Mutating a minibinder against a Porticoccus carbohydrate-binding module protein

The target is the glycosyl hydrolase family 98 putative carbohydrate-binding module domain-containing protein from Porticoccus sp.

Target sequence: MADERQIATAQGNGDSTGVELQRFAHLHDSHLRTLFVNGTFAGATVKFQISIDDVTYFDVSGADAITAKTLTNVEFRAPFVRINVAGGGGTEAIDAWLV

Starting binder sequence: SAESIIDRIVAAIGGDDKAAVAAVQNFINRVVKKAGLSLDDEVSDEEIVEMLYEELENTSSGTALLEALGVDNWDKFWDVLDS

Co-folded model of the target and the binder:
Amino acid sequence: MADERQIATAQGNGDSTGVELQRFAHLHDSHLRTLFVNGTFAGATVKFQISIDDVTYFDVSGADAITAKTLTNVEFRAPFVRINVAGGGGTEAIDAWLV
Amino acid sequence: SAESIIDRIVAAIGGDDKAAVAAVQNFINRVVKKAGLSLDDEVSDEEIVEMLYEELENTSSGTALLEALGVDNWDKFWDVLDS
Repeated sequence: MADERQIATAQGNGDSTGVELQRFAHLHDSHLRTLFVNGTFAGATVKFQISIDDVTYFDVSGADAITAKTLTNVEFRAPFVRINVAGGGGTEAIDAWLV
Repeated sequence: SAESIIDRIVAAIGGDDKAAVAAVQNFINRVVKKAGLSLDDEVSDEEIVEMLYEELENTSSGTALLEALGVDNWDKFWDVLDS
């Protein structure tokens, strides 16, 4: 069952808090979800990132160069997700969901 | 056998990514060696896959392999295990 999850709210430059996906009991479970990114970018680049341990995060190809409102499919096999926001001018505030 | 699983993963990743191939070989060899087996032992693929799943429940092992493979090859690795 896919849960709609907000994974970042008004995120400025930096890393959003990692979100553990409730269904992800094993690494072999594949997620095919839709990533929605919106908000005020103010020159920022947004990356969707995944992690096994909520410490070391990895970029996902196809979702690692987001500079404007974006709706895109992501497929990944990890229990934790977040976004990284970089290069914003100081007014950046990024919202992100997995649906 | 473990050798058979390695061959299938290498085929999926592509043998020209030498670092990824080495990471797969090293990971599977380590797991098999922990179980007291050799890569060519006549153990079912299903049993080998279960050993790999068990090792990957250790987040340290999973993170190290994901780092070595990259996300795309990590997905291909799992696709073979799940097949």

Every structure and every verdict on binding here comes from a computed prediction, not from a measurement.

What does L56V, in the binder's third helix, do? It is predicted to be neutral, so the starting design remains the template, the best design so far on which each candidate is built. L56 only grazes the target's L27, and the shorter valine holds no lasting contact, so there seems little to lose.

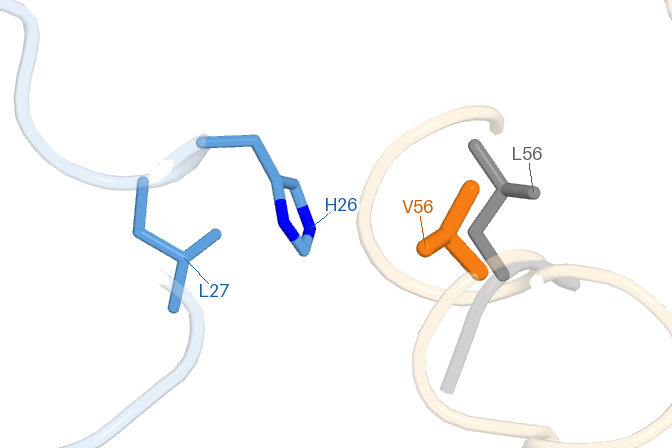
L56V beside the target's H26 and L27, with the old side chain gray, the new one orange and target residues blue. These views use one predicted model apiece and draw its polar contacts as dashes; some don't hold up in repeat predictions, and the text doesn't count them.

How does W78R, in the fifth helix, fare? This candidate scores below the template. W78 lies against the target's L27 and R77, whereas with arginine the binder cannot be placed reliably. A broad ring probably suits the leucine and arginine there better than another positive charge.

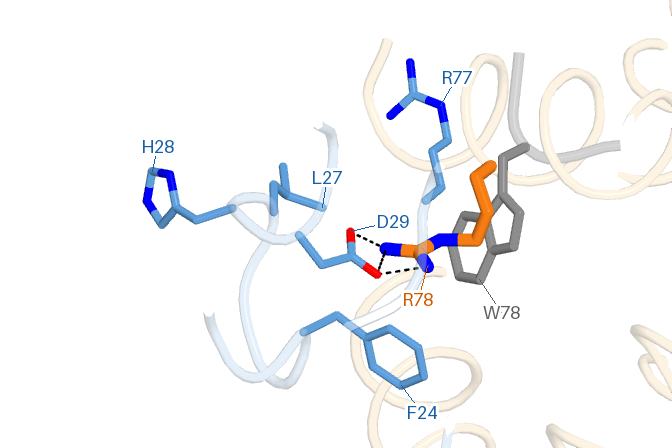
W78R with the target's F24, L27, H28, D29 and R77.

What about D82T, a turn further along? The mutation is predicted to be neutral. Threonine keeps the aspartate's contact with the target's H28 but gives up its salt bridge to R77, which suggests that this bridge is dispensable.

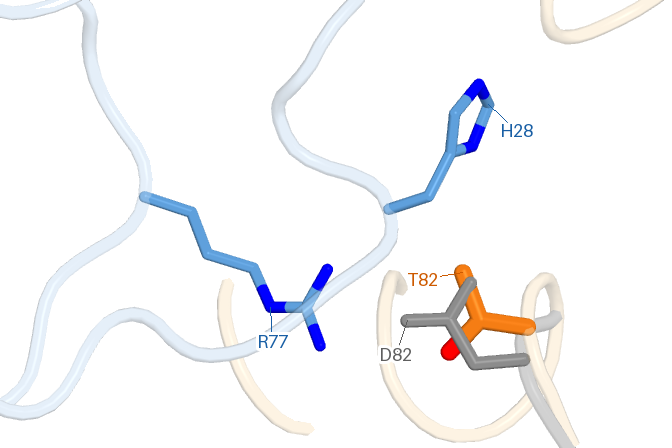
D82T beside the target's H28 and R77.

Does L56A change anything? It scores level with the template. Alanine just brushes the target's L27 and I52, while the binder's Y53 and E57 settle against L27. As with valine, a large side chain appears unnecessary here.

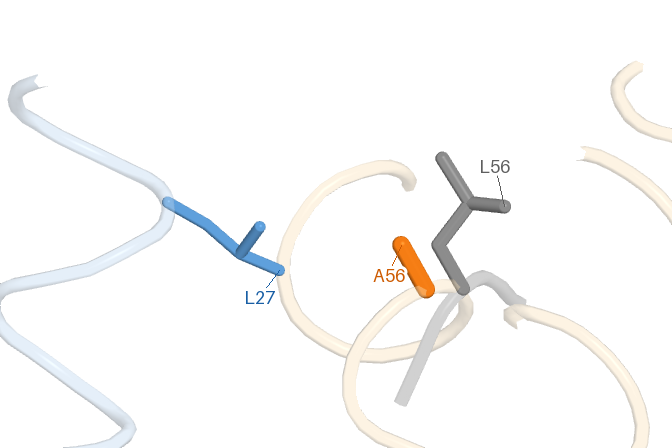
L56A near the target's L27.

What happens when G62W, in the fourth helix, joins W78I? The pair scores far below the template. Previously G62 skimmed the target's I52 and W78 covered L27 and R77; now no dependable binding arrangement emerges. Crowding at 62, loss of the ring at 78, or both could be responsible.

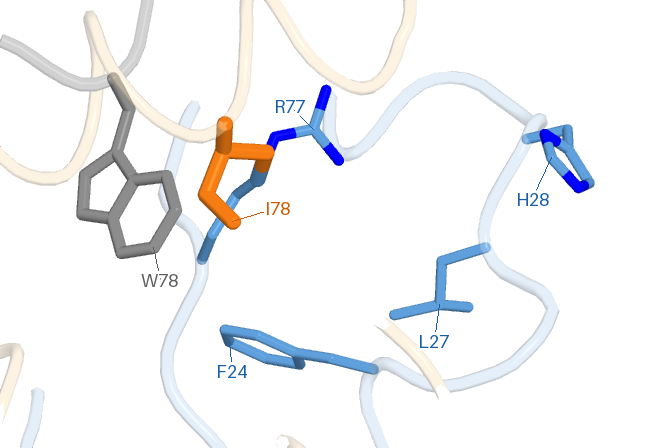
W78I with the target's F24, L27, H28 and R77.

How do Y53T and L66A, in the third and fourth helices, do together? They are predicted to be strongly deleterious. In the template, Y53 rests on the target's H28 and L66 on its I52 and F58. With both shortened, the binder's placement becomes uncertain, plausibly through lost nonpolar packing, though neither mutation is tested alone.

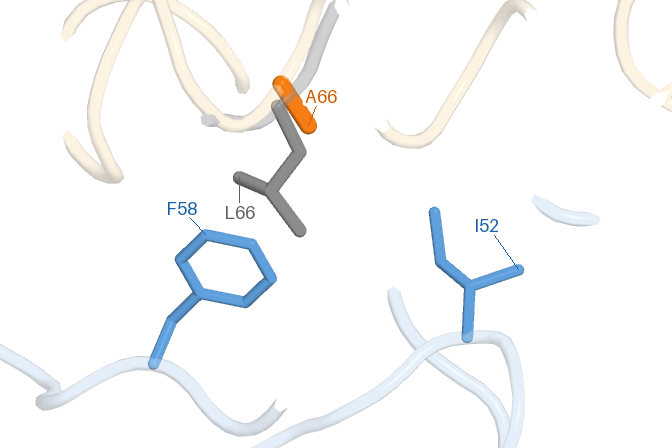
L66A laid onto the template's pose, with the target's I52 and F58.

What comes of D75N, in the fifth helix? It is predicted to be beneficial, and this candidate becomes the template. D75 hardly reaches the target's E75, F76 and R77, whereas asparagine sits against E75 and hydrogen-bonds to its backbone. The amide can donate a hydrogen bond, which a charged aspartate cannot, and it probably approaches the glutamate more easily for being neutral.

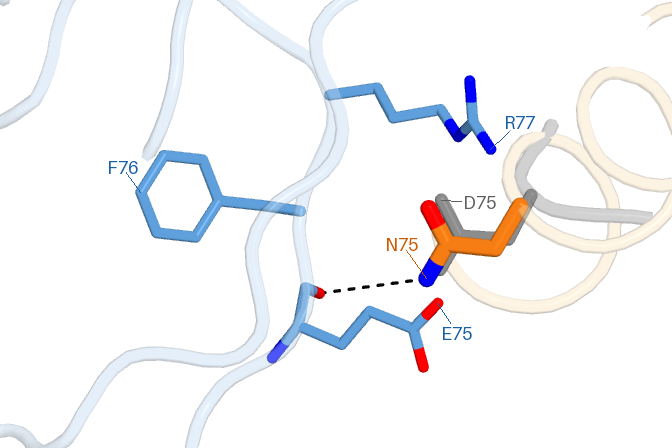
D75N with the target's E75, F76 and R77.

And D79H, one turn away? The candidate scores above the template and replaces it, carrying D75N along. D79 forms a salt bridge with the target's R77 but also lies near the negative E75. Histidine exchanges both interactions for a hydrogen bond to E75. Turning that repulsion into a bond apparently outweighs the lost bridge.

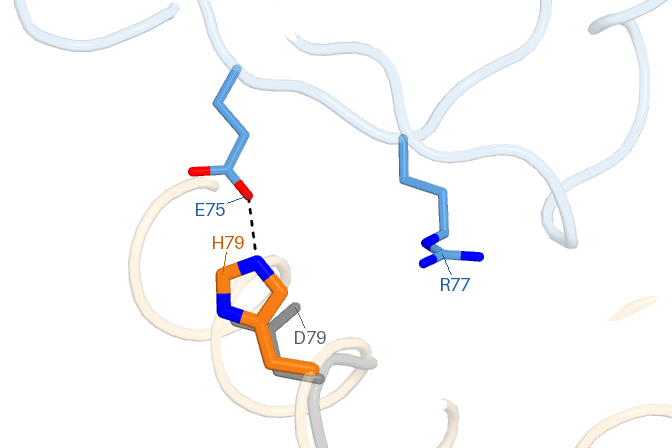
D79H beside the target's E75 and R77.

What is the effect of D72P with N75L, in the same helix? The combination scores far below the template. Proline, like D72, only grazes the target's S61. Leucine leans on the target's E75 and F76 but cannot make asparagine's hydrogen bond, and the binder's V71 loses its contact with the target's I50. Either loss may matter, as may the constraint proline puts on the backbone.

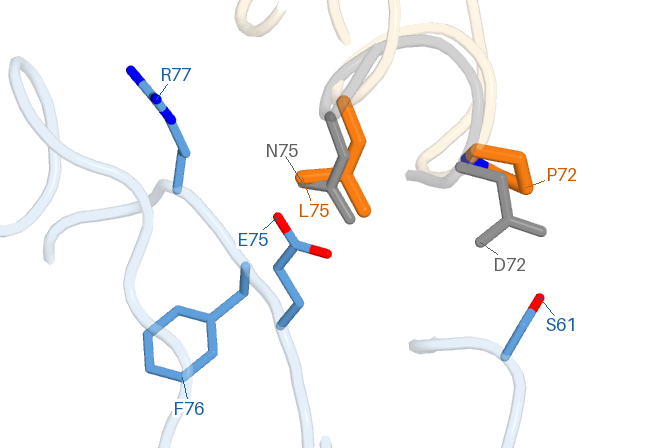
N75L and D72P with the target's S61, E75, F76 and R77.

How does T59I, in the fourth helix, fare alongside D82W? Together they are predicted to be deleterious. Isoleucine keeps threonine's contact with the target's I52 and adds D53. Tryptophan trades the salt bridge to R77 for packing against H28 and D29, and the binder's W78 gains the target's H26. The added contacts do not explain the decline, although covering two target aspartates with nonpolar groups may be costly.

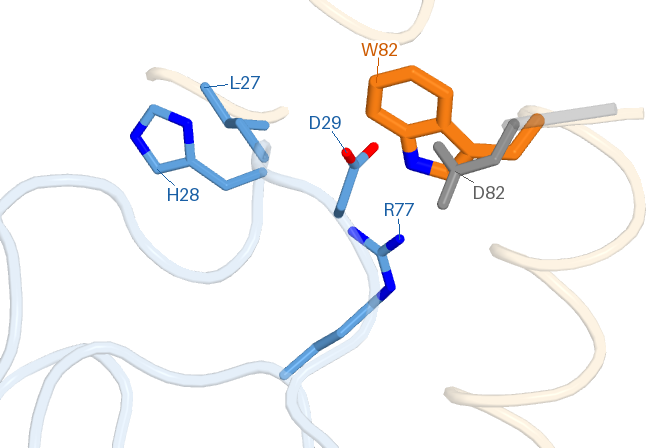
D82W with the target's L27, H28, D29 and R77.

What does E57L do in the third helix? It is predicted to be strongly deleterious. E57 has no persistent partner on the target, yet with leucine there is no trustworthy model of the complex. The contacts leave this result unexplained.

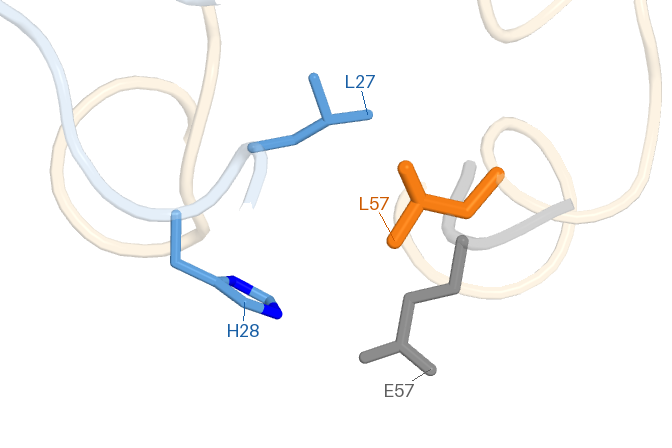
E57L laid onto the template's pose, near the target's L27 and H28.

What follows from the aromatic exchange W74Y, in the fifth helix? It scores below the template. W74 presses against the target's I52 and hydrogen-bonds to the backbone of R77. Tyrosine scarcely reaches either, although the binder's W78 picks up the target's H28. Tryptophan's shape and ring NH seem to fit in a way tyrosine cannot copy.

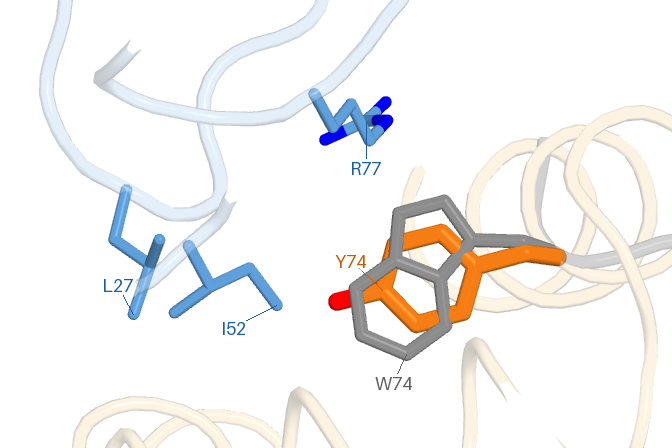
W74Y with the target's L27, I52 and R77.

Where does Y53L land? It is predicted to be neutral and is not kept. In this template Y53 has no stable target contact, while leucine meets the target's L27. The binder's E57 also gains the target's F24, but its T59 lets go of I52, so the changes may cancel.

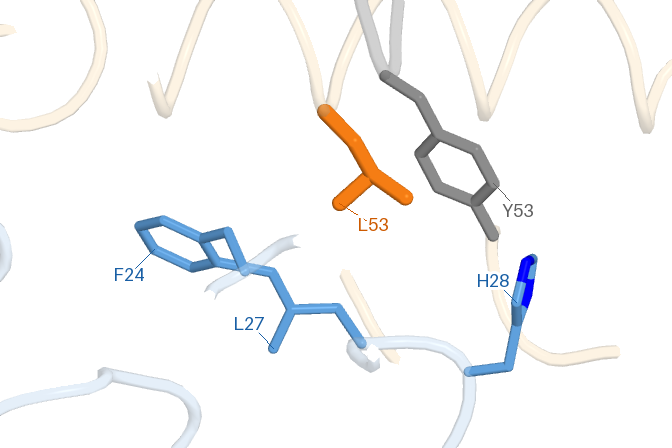
L53 and the tyrosine it replaces in Y53L, near the target's F24, L27 and H28.

How does the fourth helix respond to T63Y? The candidate scores far below the template. T63 nestles against the target's T56 and F58, and with tyrosine the prediction finds no convincing placement. The ring is probably too large for that space.

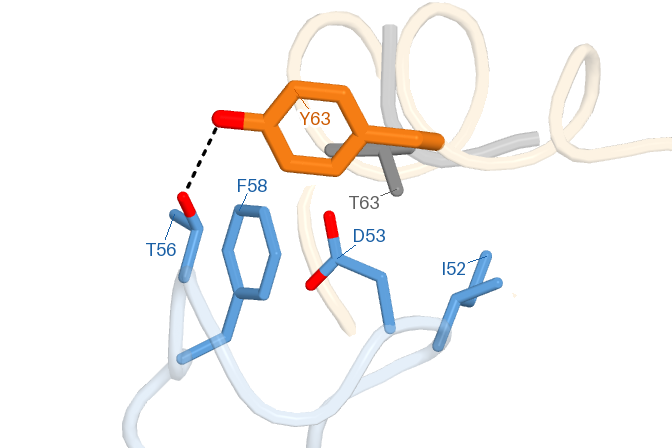
T63Y with the target's I52, D53, T56 and F58.

What if E57N is paired with E67W, in the fourth helix? The pair is predicted to be strongly deleterious. Unlike E57, asparagine touches the target's R23 and F24 and hydrogen-bonds to the F24 backbone. Tryptophan keeps the glutamate's contact with the target's F58 and adds T56. These gains do not account for the drop. Both candidates lacking E57 fare poorly, hinting that it matters, but E67W may share the blame here.

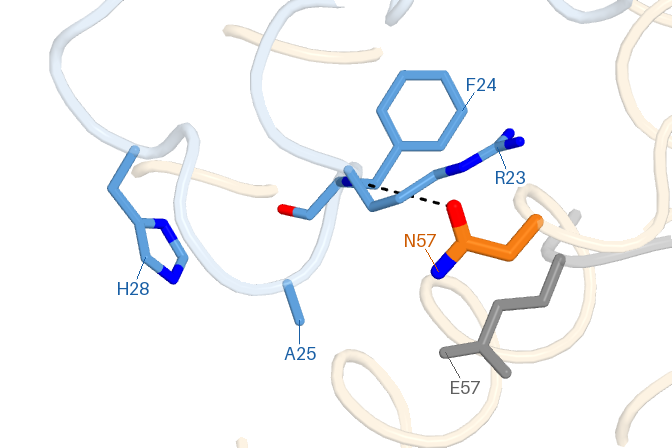
E57N with the target's R23, F24, A25 and H28.

What about L66D? It scores far below the template. L66 lies on the target's I52 and F58, and the aspartate version has no well-defined bound position. Burying a charge against these hydrophobic residues is probably unfavorable, and, like the earlier alanine, aspartate lacks leucine's nonpolar bulk.

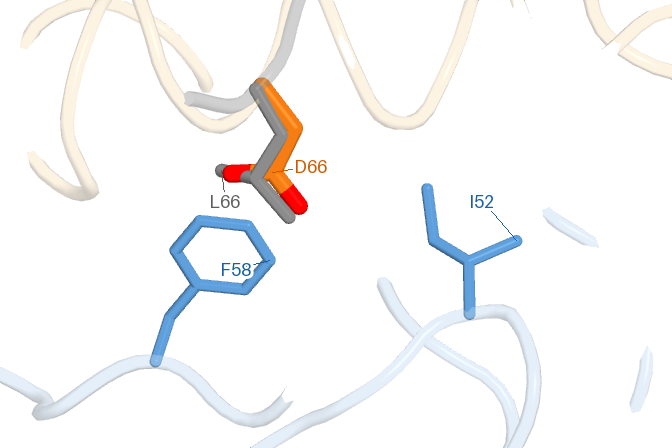
L66D laid onto the template's pose, with the target's I52 and F58.

How do T59P and G62A, both in the fourth helix, work out? They are predicted to be beneficial, and both enter the template. Contact with the target's I52 shifts: proline only skims it where threonine packed, while alanine packs where glycine only skimmed. The binder's D82 also comes near the like-charged D29 of the target. Alanine's methyl group may fill a small gap and proline may stiffen the backbone, but their contributions cannot be separated.

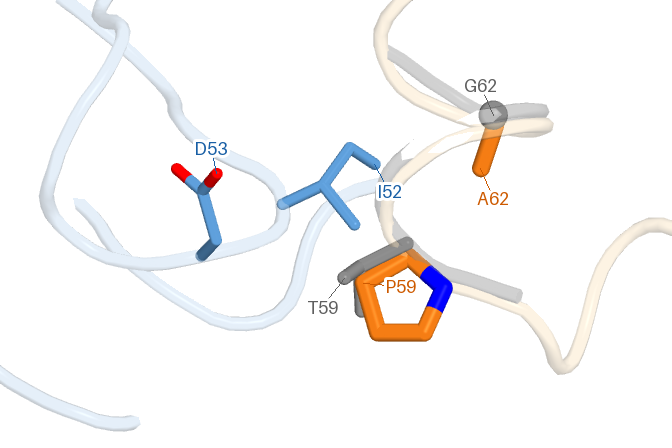
T59P and G62A beside the target's I52 and D53.

The best design overall carries T59P, G62A, D75N and D79H. It scores far above the start, and its interface is predicted with confidence.

Final binder sequence: SAESIIDRIVAAIGGDDKAAVAAVQNFINRVVKKAGLSLDDEVSDEEIVEMLYEELENPSSATALLEALGVDNWNKFWHVLDS

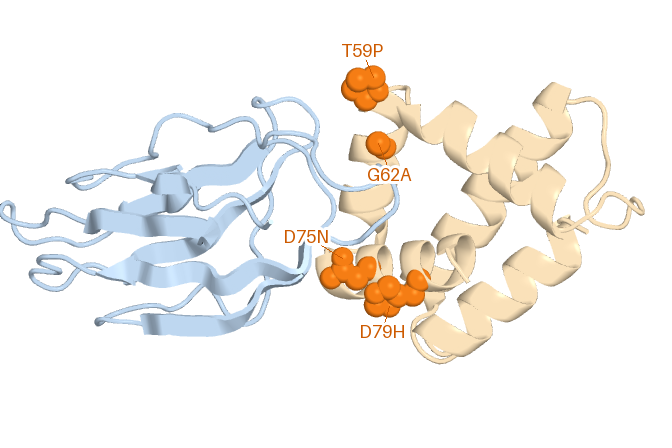
The whole final complex, with the target pale blue, the binder pale orange and the side chains that differ from the start as orange spheres.

Against this target, the predictions favor a close fit over I50, I52, T56 and F58. The binder supplies it with A62, T63, L66, E67 and V71. Position 63 appears to need a compact side chain and position 66 a hydrophobic one, while alanine at 62 is favored in company with proline at 59. Around the target's E75 and R77, they favor tryptophan at 74 for its backbone hydrogen bond, tryptophan at 78 for broad packing, and the hydrogen-bonding N75 and H79 in place of aspartates.

The predictions argue against acidic residues near the target's E75, a charge at binder position 66 or 78, a bulky ring at 63, and replacing E57, whose role remains unclear. Binder positions 53, 56 and 82 tolerate some modest substitutions. Extra contacts from larger side chains do not by themselves improve predicted binding.